# Side-chain variation at a nanobody interface with a Spo0A homolog

The target was the stage 0 sporulation protein A homolog from Clostridiaceae, possibly a single domain of it.

Target sequence: MAHVMIIEDEPAIVMVISEMLSDEGYEVTAAYDGLSGLRKLRECKKPDIVLLDLNMPGINGRETVERMRSDAMLRDIPVVLVTGTVYNSVDFPPEGTYQDILEKPFDLLEMLKKIKSISEGRCGFKKIS

Starting nanobody, numbered sequentially along the chain: QVQLVESGGGLVQAGGSLRLSCAVSGRTSSRYAGGWFRQAPGKEREFVATISWRGGIELYADSVKGRFTISRDTAKNMVFLQMNSLKIEDTALYYCAVTEFRLSPSGVIEGIKEYWGQGTQVTVSS

A model of the two together, with the target as the first chain:
């Protein structure tokens, strides 16, 4: 069973993604800011993939992924960035720090395909039927 | 229109228990997720627990894991929070939250709407 961690400050977005992934049989954990997310990554079971929102108060998504890549324990955890319809290159993490991008509003099939592709490289995707 | 009615808050001694209830009315979609959040005076609202509606998968904040249990009754459109082994630091205004959304035939997530209750006060005394 693949484990997806969501780092996103908007409760509605966390709840939607959690519902959709749980319905597909994923194990889901969540953090509502970058610092809390980093703490969970260090102290709890490592996820197979992180969905990371770029626009968060405090430390944003760019800072969060850069800290992940600088930490020997976290540097290999795959990240898919979650972006709004408007972003600029100044706030975007360097190429090579993330594996893919998911734009809001979400296409469910696109989201599931990206997660499956990345999680099959580390842990097999499993559906509960 | 979705409406949320919370109940079950109150004053309880440390170590005690409370059960919060949230009645959800007015929804017409089978796609939504329920949750509980809390806000102590002078602090930001924080996540407590969420539950996926169809799969029943529970997520908990680390501070409440093992003590709180979220559940739902899909037939009655209710969300519950059983709070055991309450601590003084659990004192807060507890909000029920529901996010309703739809999928287009092509699978795009549409119509995301967030609903919040008015909150129910939980006060834990020594």
């Amino acid at each position: 069973m693949a484990h997806v961690m969501i780092i996103e400050d908007e409760p509605a977005i966390v709840m939607v993604i959690s519902e959709m992934l749980s319905d597909e049989g994923y194990e889901v954990t969540a953090a509502y800011d970058g610092l809390s997310g980093l703490r969970k990554l260090r102290e709890c079971k490592k996820p197979d993939i992180v969905l990371l929102d770029l626009n968060m108060p405090g430390i944003n998504g760019r800072e969060t992924v850069e800290r992940m890549r600088s930490d020997a324990m976290l540097r290999d955890i795959p990240v898919v960035l979650v972006t709004g319809t408007v972003y600029n290159s100044v706030d975007f993490p360097p190429e090579g720090t993330y594996q893919d991008i998911l734009e809001k509003p979400f296409d469910l099939l696109e989201m599931l395909k990206k997660i499956k592709s990345i999680s099959e490289g580390r842990c097999g995707f499993k559906k509960i039927s | 229109q979705v409406q949320l009615v919370e109940s079950g808050g109150g004053l309880v001694q440390a170590g005690g228990s409370l059960r919060l209830s949230c009645a959800v009315s007015g929804r017409t979609s089978s796609r939504y997720a329920g949750g509980w959040f809390r806000q102590a005076p002078g602090k930001e609202r924080e996540f407590v627990a969420t539950i996926s509606w169809r799969g029943g998968i529970e997520l908990y904040a680390d501070s409440v894991k093992g003590r709180f249990t979220i559940s739902r009754d899909t037939a009655k459109n209710m969300v519950f929070l059983q709070m055991n082994s309450l601590k003084i630091e659990d004192t807060a205004l507890y909000y029920c939250a529901v996010t309703e959304f739809r999928l287009s035939p092509s699978g795009v997530i549409e119509g995301i709407k967030e609903y919040w209750g008015q909150g129910t006060q939980v006060t834990v005394s020594s």

All structures were computed rather than measured, so every effect on binding should be read as a prediction.

## The helical face and its borders

Following G34Y, the complex showed impaired predicted binding. The binder's Gly34, in CDR1, had only grazed the target's helical Met15, and with tyrosine there no reliable binding arrangement emerged. A large ring may have been hard to accommodate in place of a residue with no side chain. The starting design remained the baseline.

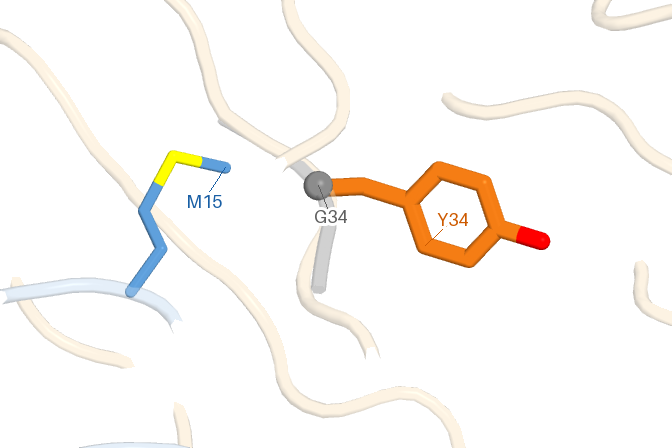
G34Y laid onto the earlier design's pose near target Met15, with the old side chain gray, the new one orange and target residues blue. Only one of the repeated predictions is pictured each time, with dashes for its possible hydrogen bonds; the text counts only contacts that most of the models share.

Were L59W/I112V adopted, the target would be expected to be held more weakly. The binder's Leu59, in CDR2, had rested on target Val28 and Thr29, and its Ile112, in CDR3, on target Val16. The variant could not be placed with confidence, so the enlargement and the shortening could not be judged separately. Neither was kept.

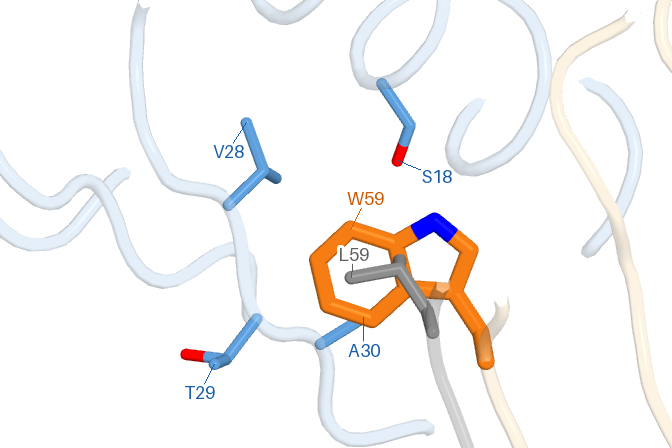
L59W with target Ser18, Val28, Thr29 and Ala30.

Against the target, E114W made for an essentially unchanged binder in the prediction. Glu114 of CDR3 had touched target Ala12, whereas tryptophan covered both Pro11 and Ala12 and formed a hydrogen bond to target Glu10. In CDR2, however, Trp53 lost its backbone hydrogen bond to target Glu19, and Arg54 its salt bridge to target Asp23. Gains and losses may have cancelled, and the baseline stood.

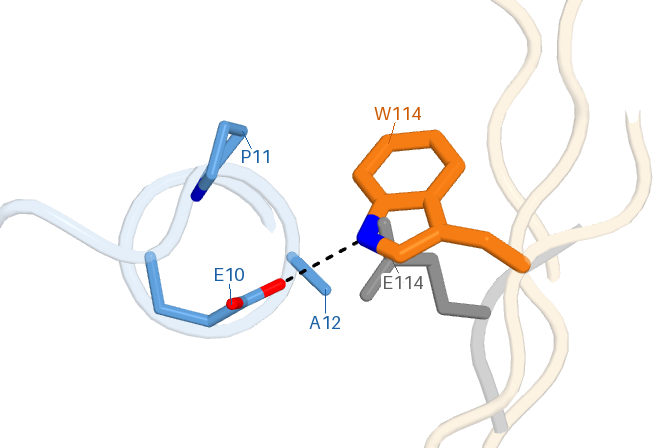
E114W with target Glu10, Pro11 and Ala12.

Following F101Y/L103Y, modelled binding was impaired, and the pair was discarded. In CDR3, Phe101 had lain across target Val16, Glu19 and Met20, and Leu103 against target Leu108. The variant had no dependable pose. Hydroxyl groups may have suited this largely nonpolar surface poorly, although neither swap was tested alone.

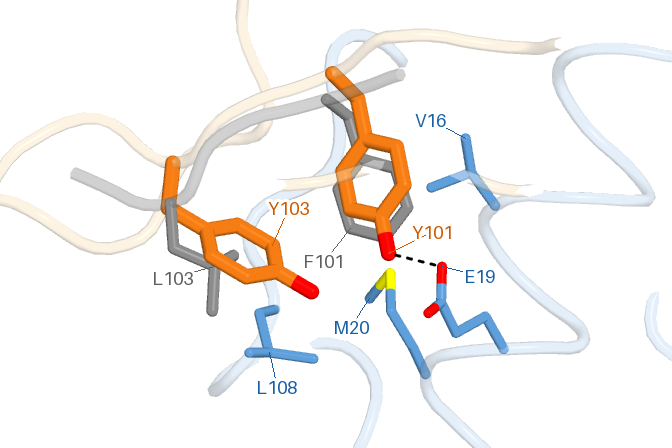
F101Y/L103Y with target Val16, Glu19, Met20 and Leu108.

Were G35R adopted, the predicted hold on the target would be weaker. Gly35 of CDR1 had made only glancing contact with target Met15, and the arginine variant could not be reliably positioned. A long, charged side chain was probably difficult to house beside this hydrophobic patch. Glycine was retained.

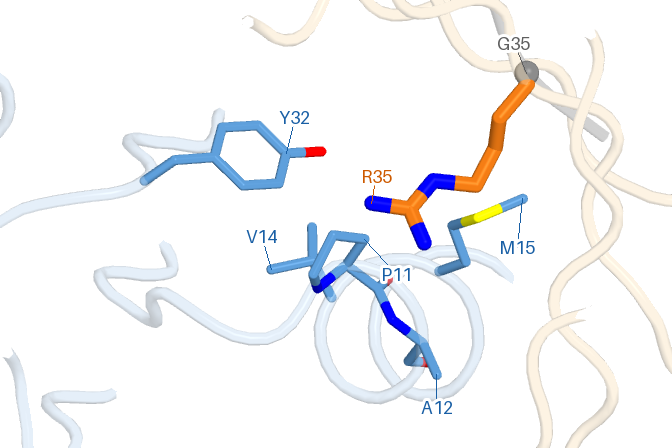
G35R laid onto the earlier design's pose, with target Pro11, Ala12, Val14, Met15 and Tyr32.

## CDR2 and the region around target Ser22

Against the target, I57R made for a better predicted binder. Ile57 of CDR2 had simply leaned on target Ser22. Arginine preserved that contact and added a hydrogen bond to the serine's backbone. A long hydrogen-bond donor plausibly suited this polar, acidic stretch of the target better than a hydrocarbon did. The variant became the baseline.

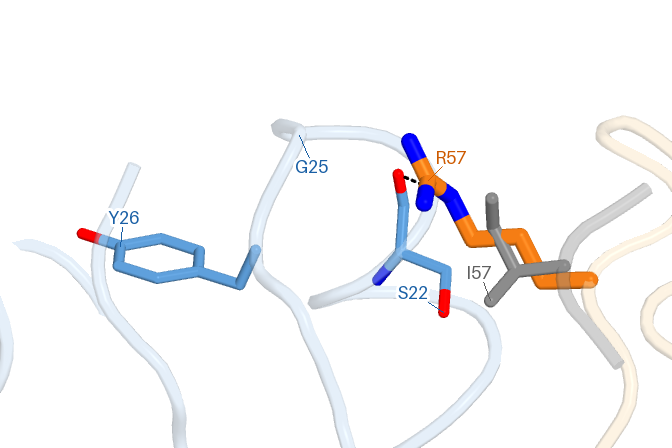
I57R with target Ser22, Gly25 and Tyr26.

Following G56S, computed binding was severely impaired, and the swap was dropped. Gly56 of CDR2 had no persistent contact with the target, and the serine variant gave no trustworthy pose, so contacts did not explain the loss. Glycine may have allowed a backbone turn that serine adopts less readily.

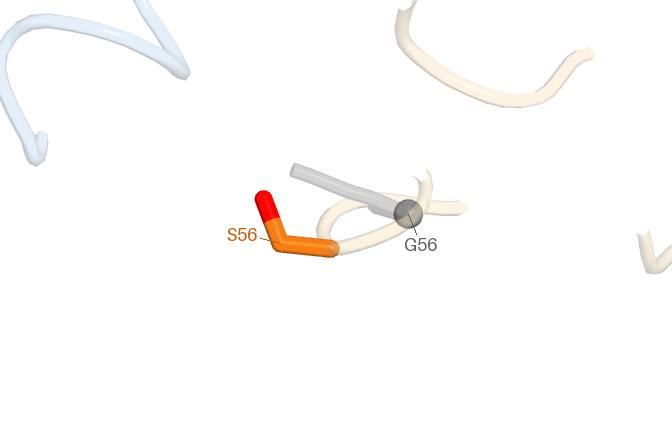
G56S laid onto the earlier design's pose, with no target residue close enough to be drawn.

## Hydrophobic contacts of CDR1 and CDR3

Were L103A adopted, the target would be expected to be held far more weakly. The binder's Leu103 had met target Leu108, and cutting it back to a methyl group left the complex without a confident arrangement. The position appeared to need more hydrocarbon than alanine supplies. The baseline was unchanged.

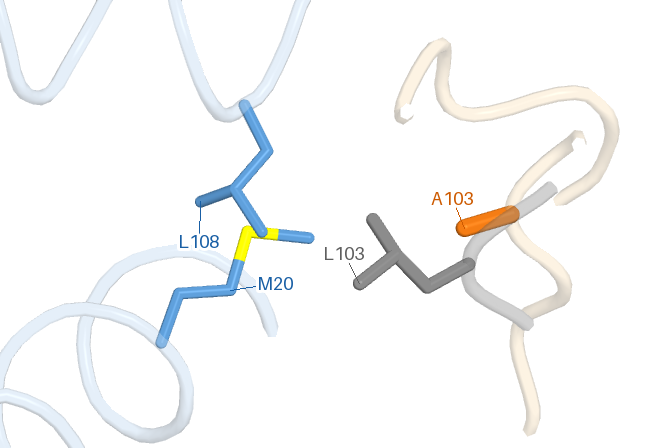
L103A with target Met20 and Leu108.

Against the target, A33V/L103I made for a better binder in the model. In CDR1, Val33 kept the alanine's contact with target Met15 and also reached Glu19. In CDR3, Ile103 lay against target Met20, whereas leucine had touched Leu108. Elsewhere in the binder, Ser52 gained a hydrogen bond to target Glu19, Val108 met target Pro105, and Ile109 met target Leu108. The branched side chains may have improved the overall fit, but the credit could not be divided. Both entered the baseline.

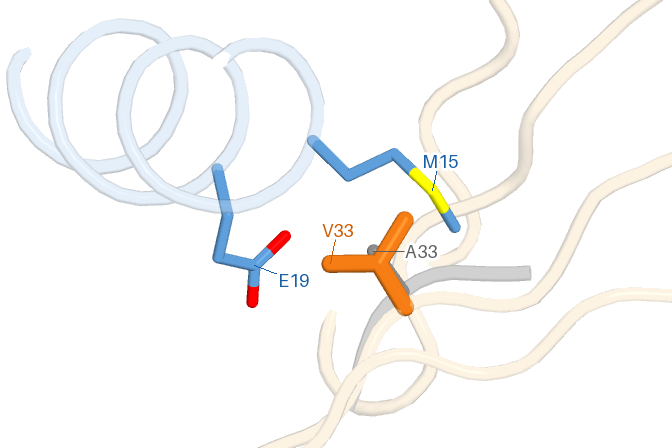
A33V with target Met15 and Glu19.

Following G35N/R57K, predicted binding was about the same. The binder's Asn35 merely brushed target Ala12. In a shifted pose, Lys57 gave up the arginine's hydrogen bond to target Ser22 and ran along Met15, Ser18 and Glu19, while the binder's Arg31 lost its salt bridge to target Asp23. Lysine's similar length and charge may have allowed it to stand in for arginine, though only the pair was assessed. The baseline was retained.

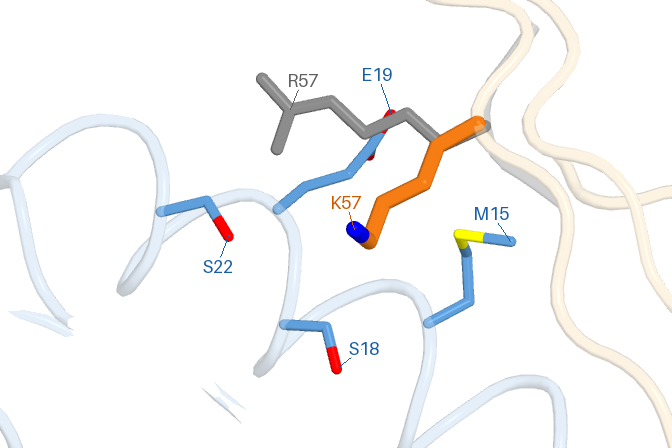
R57K with target Met15, Ser18, Glu19 and Ser22, the previous binder laid onto the variant's pose.

## CDR3 beside the target's Phe106 loop

Were I109L adopted, the modelled hold on the target would be far weaker. Like the binder's Ile109, leucine touched target Val16, Phe106 and Leu108 and formed a backbone-to-backbone hydrogen bond with Phe106. Nearby, the binder's Phe101 left target Met20 and its Ile112 left target Val16, while Ile103 gained target Leu108. These changes hardly accounted for so large a loss, although moving the side-chain branch may have disturbed CDR3. Isoleucine was kept.

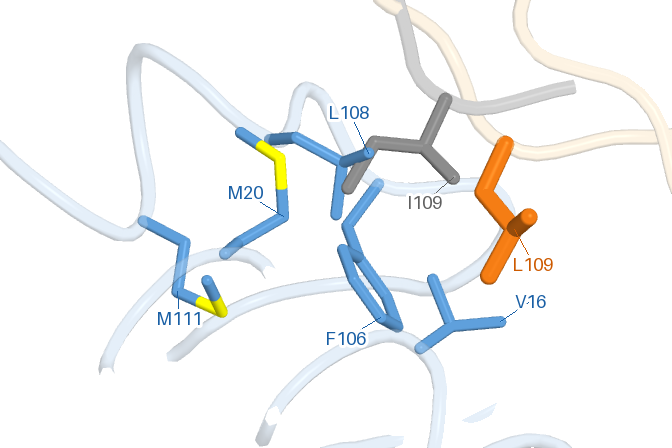
I109L with target Val16, Met20, Phe106, Leu108 and Met111.

Against the target, I109T made for a worse predicted binder and was also set aside. Threonine kept the backbone pairing with target Phe106 and added a hydrogen bond to that residue's backbone, but it exchanged target Val16 and Leu108 for Met20. The binder's Ile103 also lost target Met20. Threonine shares isoleucine's β-branch but is smaller and polar, so together with leucine it suggested that both shape and hydrophobic bulk mattered here.

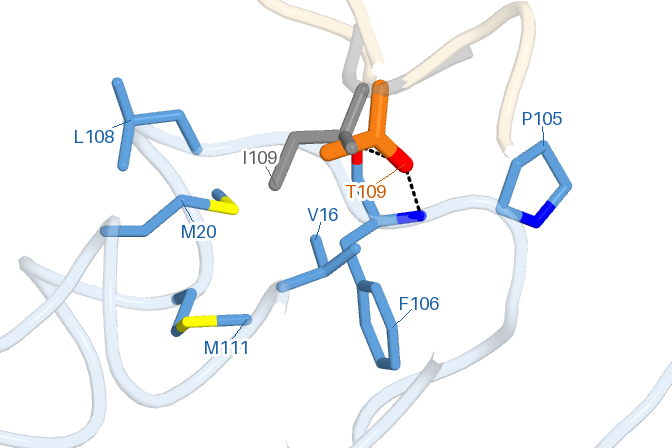
I109T with target Val16, Met20, Pro105, Phe106, Leu108 and Met111.

## CDR1 and CDR2 around target Met15 and Glu19

Following G34Y, now made in the updated baseline, predicted binding was again impaired. The binder's Tyr34 made no lasting contact with the target. Despite small gains in CDR2, the binder's Arg31 lost its salt bridges to target Glu19 and Asp23, and framework Phe37 lost target Met15. The ring seemed to disturb its neighbours without contributing anything itself, and glycine stayed.

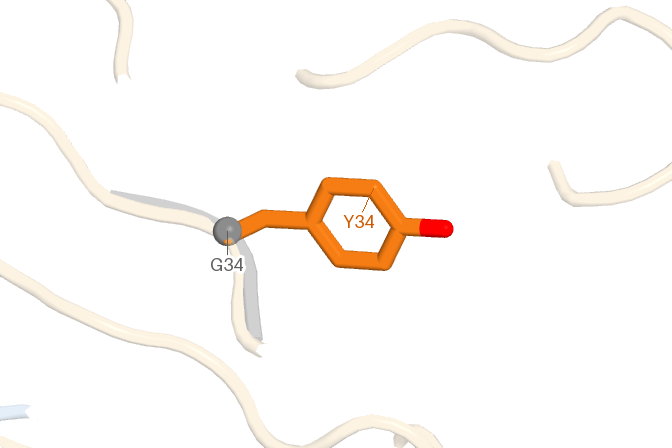
G34Y with the previous binder laid onto the variant's pose and no target residue close enough to be drawn.

Were R57S adopted, the target would be held more weakly, according to the prediction. The binder's Ser57 touched target Met15 and Glu19 in a shifted pose but lacked the arginine's hydrogen bond to Ser22, and the binder's Arg31 again lost its salt bridges. Because the lysine-containing variant had also lost the Ser22 bond without penalty, length and positive charge seemed the likelier requirements. Arginine remained in the baseline.

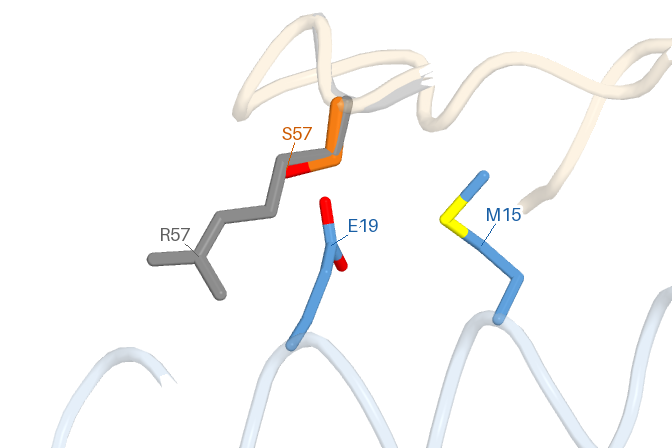
R57S with target Met15 and Glu19, the previous binder laid onto the variant's pose.

## The edges of the interface

Against the target, V108I made for a better predicted binder and became the baseline. Val108 of CDR3 had touched target Pro105, and the longer isoleucine also reached Asp107 in the same loop. The pose shifted, bringing the binder's Val33, Phe47 and Ser52 onto target Ala12, Pro11 and Met15, respectively, while the salt bridge from its Arg31 to target Asp23 was lost. A similar shift had accompanied G35N/R57K and R57S without benefit, so fuller coverage of the loop was the more plausible cause.

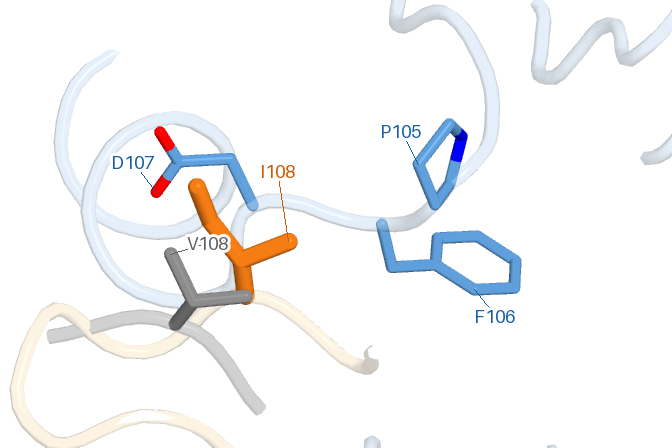
V108I with target Pro105, Phe106 and Asp107.

Following R57D/I112V, modelled binding was greatly impaired, and the pair was rejected. The binder's Arg57 had by then come to lie along target Met15, Ser18 and Glu19, hydrogen bonded to Ser22. Aspartate touched only Ser22 and placed a negative charge near target Asp23. In CDR3, Val112 met target Val16 where isoleucine had met Ile13, and the pose shifted back. Charge repulsion was a reasonable explanation, but the shortening at position 112 could also have contributed.

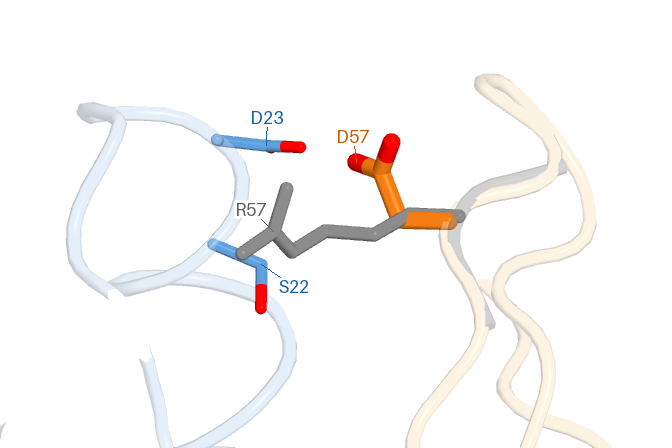
R57D with target Ser22 and Asp23, the previous binder laid onto the variant's pose.

Were E114P adopted, the target would be expected to be held about equally tightly. The binder's Glu114 had sat near the like-charged target Glu10, and proline removed that apposition and rested on target Ala12. The pose moved much as in the preceding variant, with no net gain. As with tryptophan, the position appeared tolerant, and the baseline was left as it was.

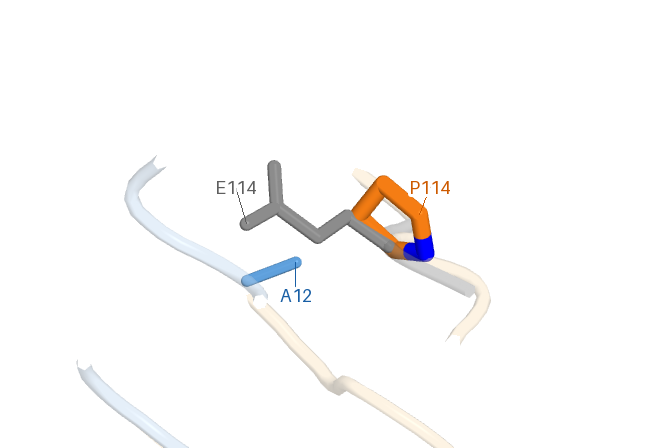
E114P with target Ala12, the previous binder laid onto the variant's pose.

## What the predictions favored

The best design carried A33V/I57R/L103I/V108I. It was predicted to bind far better than the starting nanobody, and its interface was modelled with moderate confidence.

Final sequence: QVQLVESGGGLVQAGGSLRLSCAVSGRTSSRYVGGWFRQAPGKEREFVATISWRGGRELYADSVKGRFTISRDTAKNMVFLQMNSLKIEDTALYYCAVTEFRISPSGIIEGIKEYWGQGTQVTVSS

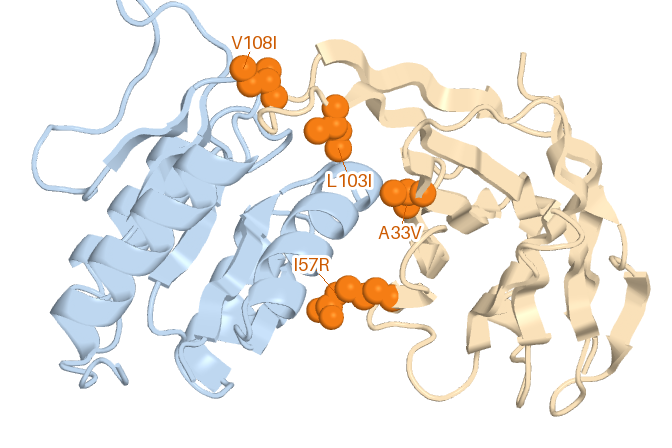
The final complex, with the target pale blue, the binder pale orange and the side chains that differ from the start shown as orange spheres.

The predictions favored hydrophobic coverage of the target helix from Pro11 to Val16, supplied chiefly by the binder's Val33, Leu59, Phe101 and Ile112 and by framework Phe37 and Phe47. Along the target's Pro105 to Leu108 segment, they favored backbone hydrogen bonds from the binder's Gly107 and Ile109, supported by isoleucine at positions 108 and 109 and a sizeable aliphatic side chain at 103.

The polar stretch around target Glu19, Ser22 and Asp23 was best served by a long, positive side chain at binder position 57, accompanied by Arg31 and Ser52. Framework Asp62 complemented target Arg39 and Lys40, while binder position 114 offered little to gain.

In the binder, the predictions argued against tyrosine at 34, arginine at 35, serine at 56, alanine at 103, and leucine or threonine at 109. They also disfavored serine at 57 and, on the evidence of a paired swap, an acidic residue there.